Target, the chemotaxis protein CheW from Carnobacterium (possibly a single domain of it): MEKFIVFTSNHQNFAIPITDVEKIIIMEQPTKIPDTSSYLLGAIPYDENLLPIIDLSERLFKQATAITATTKVIVAEWKTFKIGLVVDDVLSVSNFEEVQAEEA

Starting binder, a 117-residue nanobody: QVQLVESGGGLVQAGGSLRLSCAASGITVSLFIMAWYRQDPGKQRALVARIWWGGYTKYDDSVKGRFTISRDNAKNTVHLQMNSLKPEDTAVYYCNAADVDAFEEYWGQGTQVTVSS

The site on CheW comprises a loop spanning Ile33 to Leu40, a stretch from Glu48 to Ile54, helical Arg59, and a segment from Trp78 to Ile83. Each chain is numbered sequentially, without an antibody scheme. All structures and binding outcomes here are computed predictions, and none comes from an assay. Each design alters the incumbent, the best binder so far, which stays in place unless a replacement is stated.

Design 1 makes Arg50→Glu and Lys58→Ser in CDR2, and predicted affinity is much lower. The original side chains lie against target Phe81 and Asn49, respectively. The variant cannot be placed reliably, but a more negative CDR2 may be unwelcome near target Asp47 and Glu48.

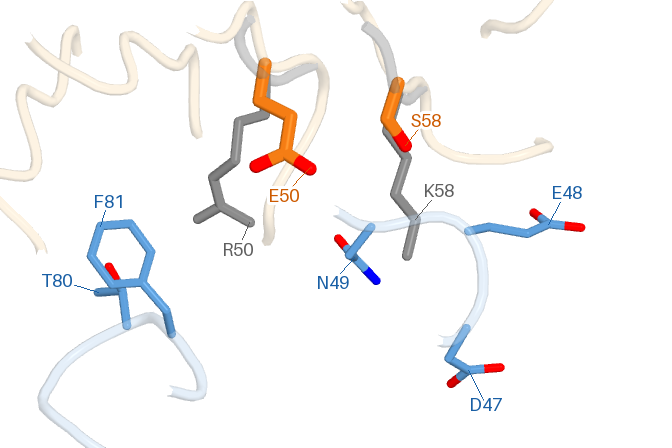
Arg50→Glu and Lys58→Ser, overlaid on the earlier pose near target Glu48, Asn49 and Phe81, with old side chains gray, new ones orange and target residues blue. These views use one predicted model apiece and draw its polar contacts as dashes; the text follows the consensus of the predictions, so the two can differ.

With Ile33→Tyr in CDR1 and Phe103→Tyr in CDR3, design 2 has much lower predicted affinity. Binder Ile33 originally touches target Phe81, while Phe103 sits among target Ile54, Arg59 and Trp78. Added bulk or a buried hydroxyl could be responsible, though the binding mode is too uncertain to tell.

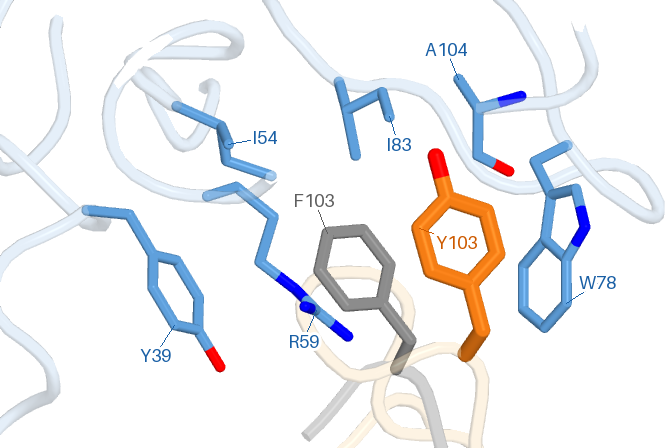
Phe103→Tyr beside target Ile54, Arg59 and Trp78.

Design 3 combines Lys58→Arg with Asp101→Asn in CDR3 and lowers predicted affinity. Asp101 hydrogen-bonds to the side chain and backbone of target Ser37, and Lys58 rests on target Asn49. No dependable pose emerges to explain the cost of these conservative changes.

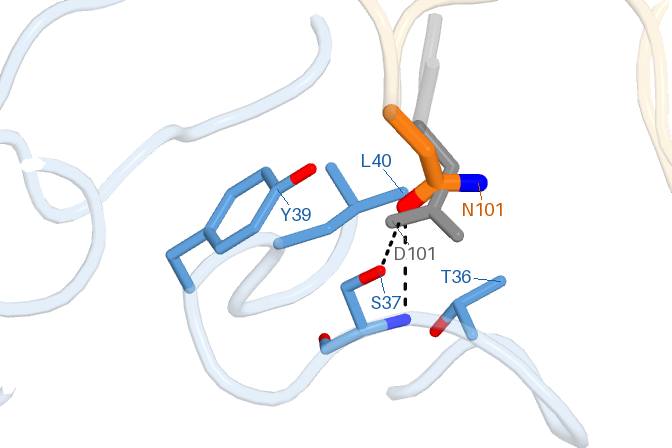
Asp101→Asn beside target Thr36, Ser37, Tyr39 and Leu40.

For design 4, Trp52→Phe in CDR2 and Glu104→Pro in CDR3, predicted affinity is much lower. Trp52 covers target Asn49 and Leu50 and bonds to the latter's backbone, whereas Glu104 only grazes target Trp78. Proline may distort CDR3, but the variant's placement is unresolved.

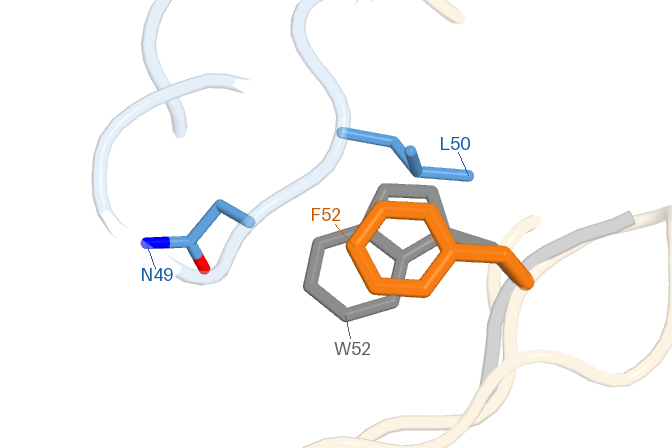
Trp52→Phe, overlaid on the earlier pose at target Asn49 and Leu50.

Design 5 introduces Asp101→Gln and Glu105→Ala in CDR3. Predicted affinity is higher, and it becomes the incumbent. Gln101 keeps the bonds to target Ser37, now lies against target Tyr39, and adds a main-chain bond to target Arg59. Ala105 gives up a hydrogen bond to target Thr80, which binder Asn96 now supplies, and binder Phe103 reaches target Ile83. These gains apparently outweigh lost contacts at binder Ile33, Tyr37 and Lys58.

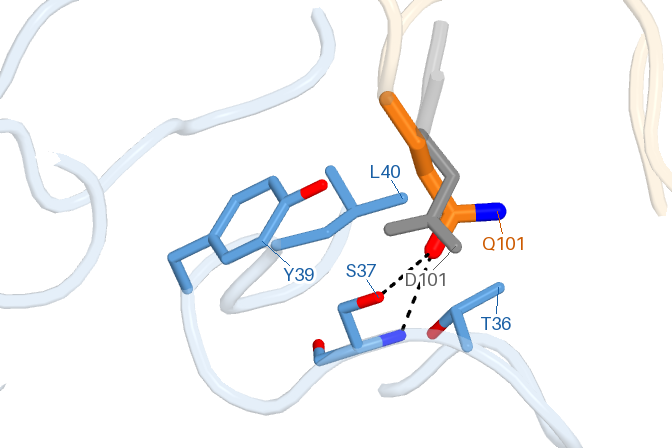
Asp101→Gln beside target Thr36, Ser37, Tyr39 and Leu40.

Leu31→Ile in CDR1 and Tyr56→Met in CDR2 leave the predicted affinity of design 6 essentially unchanged. Both residues at 31 merely brush target Pro34. Met56 still covers target Glu48, Asn49 and Leu50 without tyrosine's bond to the Glu48 backbone, suggesting that this bond is dispensable.

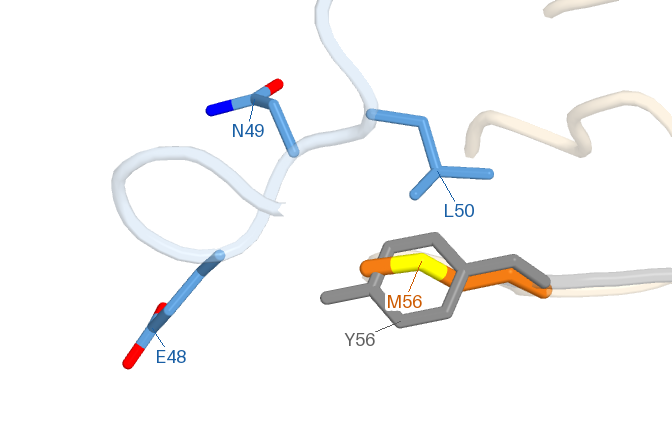
Tyr56→Met beside target Glu48, Asn49 and Leu50.

Design 7 carries Lys58→Asn and Glu104→Leu, and its predicted affinity is much lower. In the incumbent, Lys58 touches target Glu48 and Glu104 forms a salt bridge with target Lys79. Leucine cannot sustain that bridge, a plausible cost, although there is no trustworthy pose to confirm it.

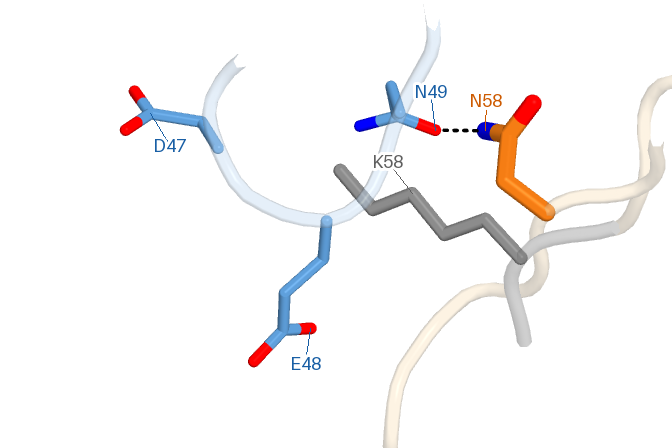
Lys58→Asn near target Asp47, Glu48 and Asn49.

In design 8, Trp52→Tyr with Tyr56→Met gives lower predicted affinity. Tyr52 trades the bond to the target Leu50 backbone for one to target Asn49, and Met56 loses touch with target Glu48. Since methionine is tolerated in design 6, the hydroxyl of Tyr52 is the likelier liability.

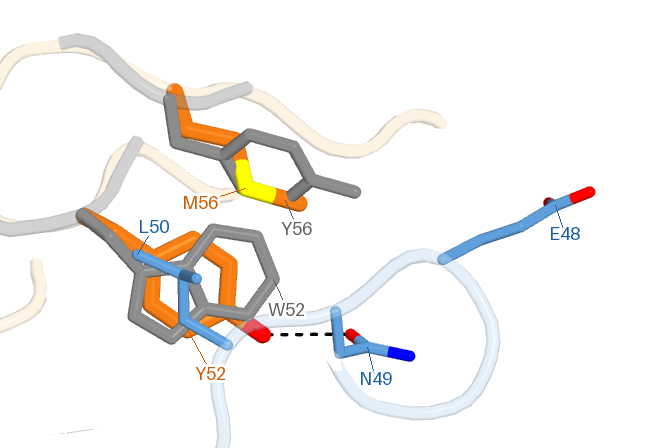
Trp52→Tyr and Tyr56→Met beside target Glu48, Asn49 and Leu50.

Design 9 pairs Tyr56→Lys with Ala98→Gly in CDR3, has higher predicted affinity, and replaces the incumbent. Lys56 leaves target Glu48 but still lies along Asn49 and Leu50. Gly98 largely withdraws from target Phe81, while binder Ile33 regains that ring and Lys58 bonds to target Asn49. Either extra room at Phe81 or positive charge near an acidic patch could help.

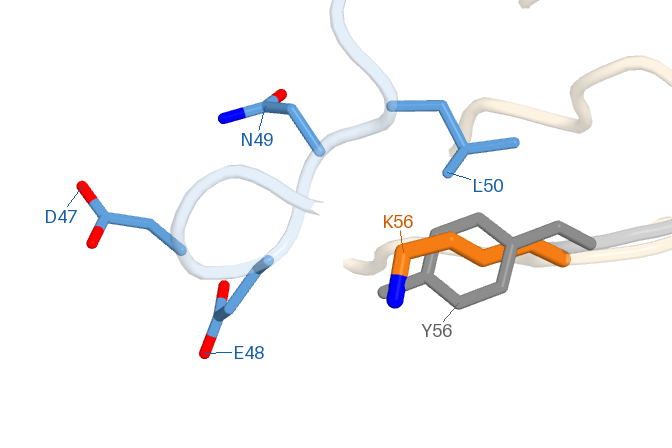
Tyr56→Lys near target Asp47, Glu48, Asn49 and Leu50.

Design 10 makes Phe32→Met in CDR1 and Trp52→Phe. Predicted affinity is higher, and both changes are carried forward. Neither residue at 32 steadily contacts the target. Phe52 keeps the packing against target Asn49 and Leu50 but loses the backbone bond, and binder Lys58 loses contacts too, so the contacts do not explain the gain. The result does point toward proline as the problem in design 4.

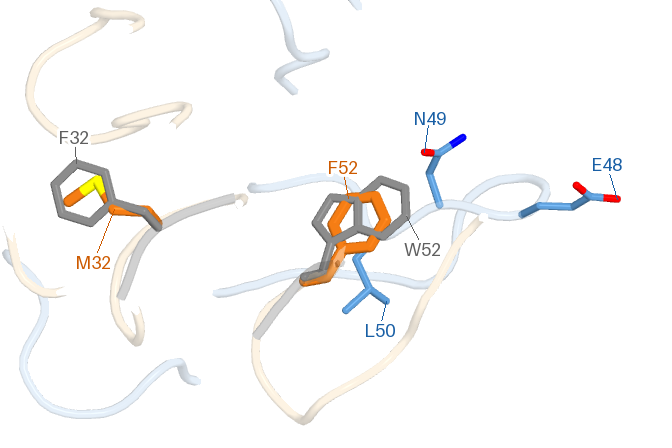
Trp52→Phe and Phe32→Met, with target Glu48, Asn49 and Leu50.

Ile33→Tyr and Arg50→Thr give design 11 much lower predicted affinity. Tyr33 keeps target Phe81, reaches Pro52 and bonds to the Leu50 backbone. Short Thr50, however, drops arginine's bond to the target Thr80 backbone, and binder Phe103 leaves target Ile83. The new contacts seem not to compensate.

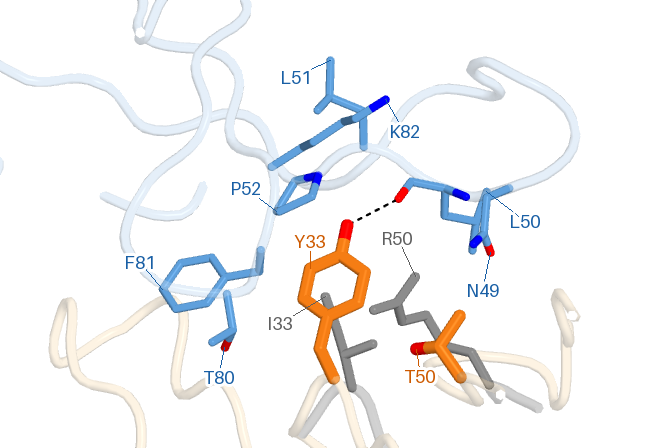
Ile33→Tyr and Arg50→Thr near target Leu50, Pro52, Thr80 and Phe81.

Design 12, with Thr57→Ile in CDR2 and Ala105→Leu, is much lower in predicted affinity. Position 57 makes no lasting target contact in either form. Leu105 touches target Phe81 in place of Thr80, binder Asn96 disengages from Thr80, and binder Phe103 loses its main-chain bond to target Trp78. The larger side chain probably crowds this segment.

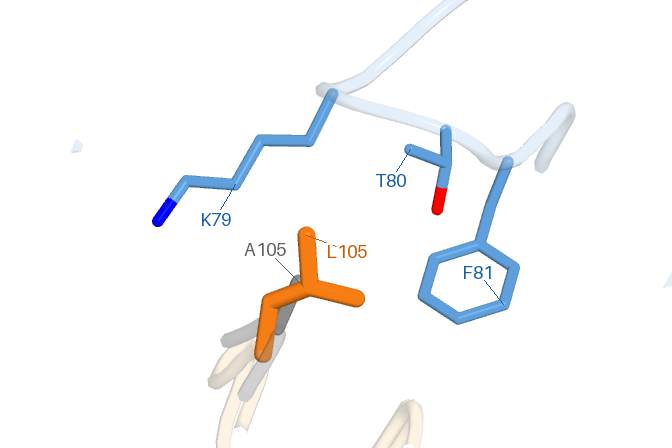
Ala105→Leu beside target Lys79, Thr80 and Phe81.

Design 13 applies Ser30→Arg in CDR1 and Lys58→Asn, and with higher predicted affinity it takes over as incumbent. Where serine has no steady partner, Arg30 forms a salt bridge with target Asp35. Asn58 replaces a glancing contact with a hydrogen bond to the target Glu48 backbone. Either may contribute, and the loss in design 7 now looks more attributable to Leu104.

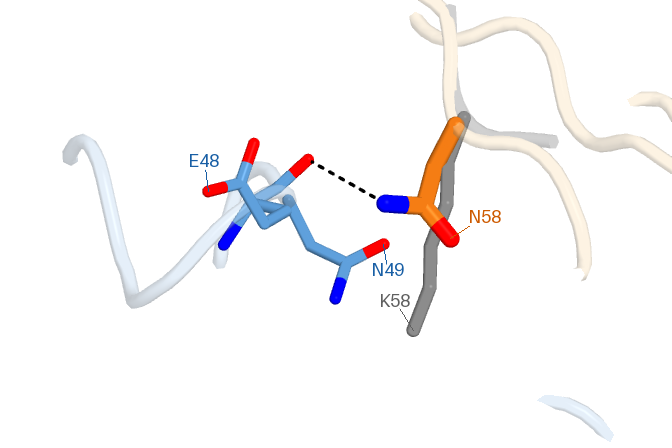
Lys58→Asn beside target Glu48 and Asn49.

Arg30→Gly and Ile33→Met, in design 14, yield lower predicted affinity. Met33 adds target Pro52 to its Phe81 contact, but glycine removes the bridge to target Asp35, and binder Asn58 shifts from target Glu48 to Asn49. The missing charge pair is a likely cost.

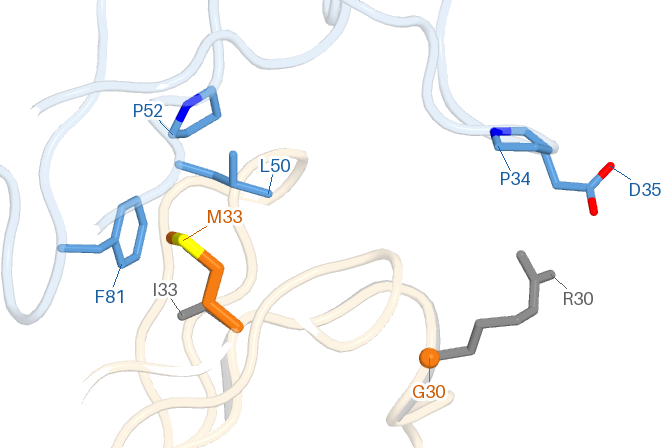
Arg30→Gly and Ile33→Met near target Asp35, Pro52 and Phe81.

Design 15 makes Arg30→Lys and Asn58→His with no appreciable change in predicted affinity. Lysine preserves the bridge to target Asp35, and His58 leans on target Asn49 instead of bonding to Glu48. Either basic residue thus appears adequate at 30.

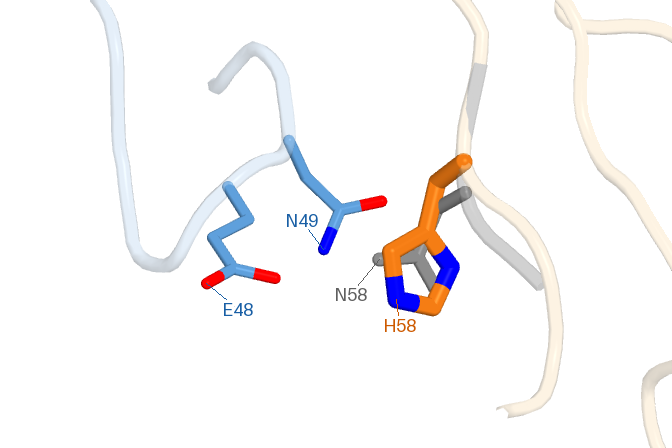
Asn58→His beside target Glu48 and Asn49.

With Arg30→Ser and Glu104→Lys, design 16 shows much lower predicted affinity. The salt bridges to target Asp35 and Lys79 both disappear, and Lys104 only skims target Trp78. Like-charge repulsion from Lys79 may add to the loss.

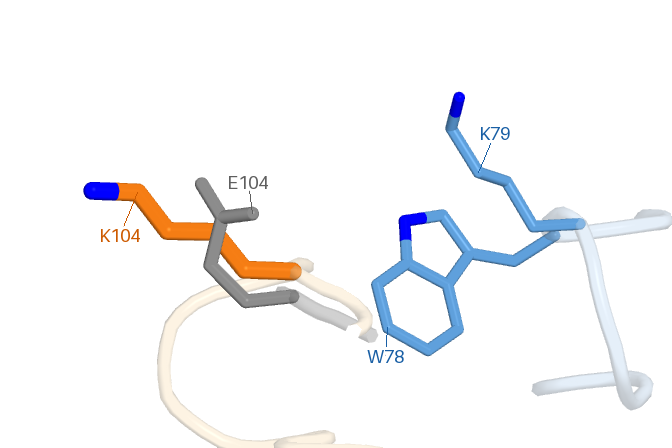
Glu104→Lys beside target Trp78 and Lys79.

Design 17 enlarges two CDR3 residues, Val100→Ile and Ala105→Phe, and predicted affinity is much lower. Ile100 retains target Pro52 and Phe81 but loses Ile54. Phe105 spreads across target Trp78 to Phe81, while binder Arg50 and Asn96 lose their bonds to Thr80. As in design 12, bulk at 105 seems to displace useful polar contacts.

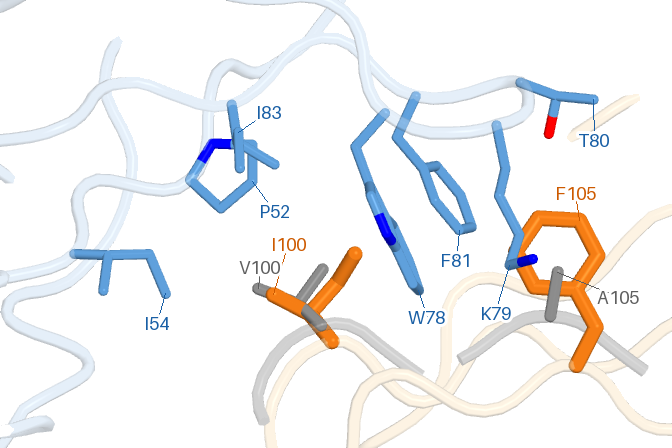
Val100→Ile and Ala105→Phe near target Pro52, Ile54 and Trp78 to Phe81.

For Asn58→Arg and Gly98→Val, in design 18, predicted affinity is again much lower. Arg58 exchanges the backbone bond to target Glu48 for a salt bridge with that residue. Val98 presses on target Phe81, while binder Asn96 leaves target Thr80 and Lys56 leaves target Asn49. Crowding at 98 is plausible, although Arg58 also appears in the lower-ranked design 3.

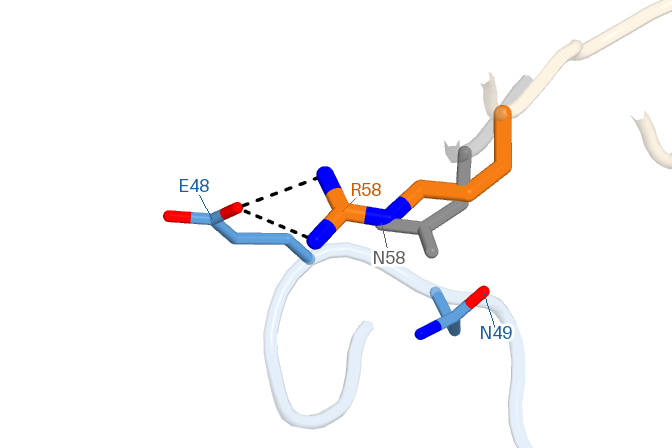
Asn58→Arg beside target Glu48 and Asn49.

Design 19 makes Trp53→Phe in CDR2 and Asn96→Tyr in CDR3, with much lower predicted affinity. Phe53 retains target Ile33 and Pro52 but not Ala43 or Leu50, suggesting an underfilled hydrophobic patch. Tyr96 still bonds to target Thr80 and adds the Lys79 backbone, yet binder Ala105 and framework Trp107 lose contact with Thr80.

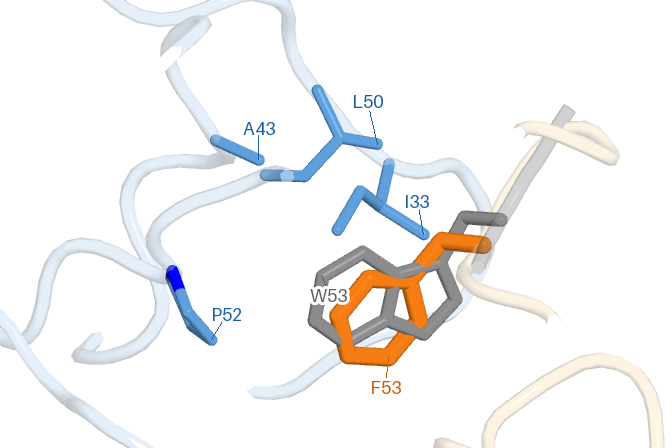
Trp53→Phe beside target Ile33, Ala43, Leu50 and Pro52.

The best binder overall is design 13, which accumulates the changes of designs 5, 9, 10 and 13 and has much higher predicted affinity than the start, with a confidently modelled interface.

Final sequence: QVQLVESGGGLVQAGGSLRLSCAASGITVRLMIMAWYRQDPGKQRALVARIFWGGKTNYDDSVKGRFTISRDNAKNTVHLQMNSLKPEDTAVYYCNAGDVQAFEAYWGQGTQVTVSS

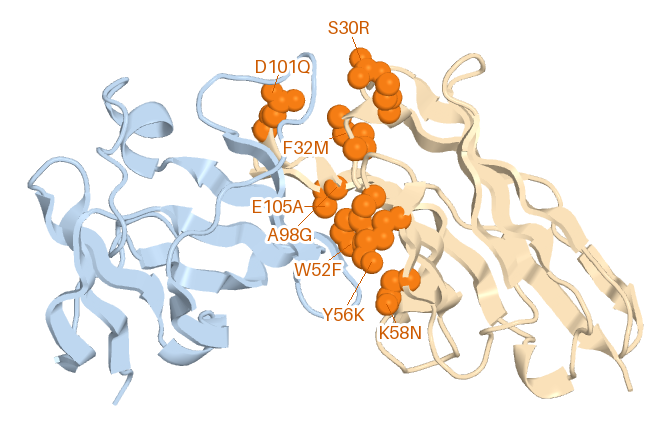
The final complex, with the target pale blue, the binder pale orange and side chains that differ from the start as orange spheres.

Because changes come in pairs, individual preferences remain inferences. The predictions favor a hydrophobic core, with binder Trp53 on target Ile33, Ala43, Leu50 and Pro52, binder Ile33 and Val100 against target Phe81, and binder Phe103 among target Ile54, Arg59, Trp78 and Ile83. Binder Phe52 and Lys56 cover target Asn49 and Leu50.

Around this core, they favor complementary polar groups on the binder: arginine or lysine at 30 for target Asp35, glutamate at 104 for target Lys79, Gln101 for target Ser37, and Arg50 and Asn96 for target Thr80. Asparagine or histidine suits position 58, while 98 and 105 fare best small, as glycine and alanine.

The predictions disfavor replacing Arg50 or Glu104, removing the charge at 30, shrinking Trp53, placing tyrosine at 33 or 52, and adding bulk at 96, 98 or 105. Extra contacts from a larger side chain tend not to raise predicted affinity when neighboring residues lose their hold on target Thr80.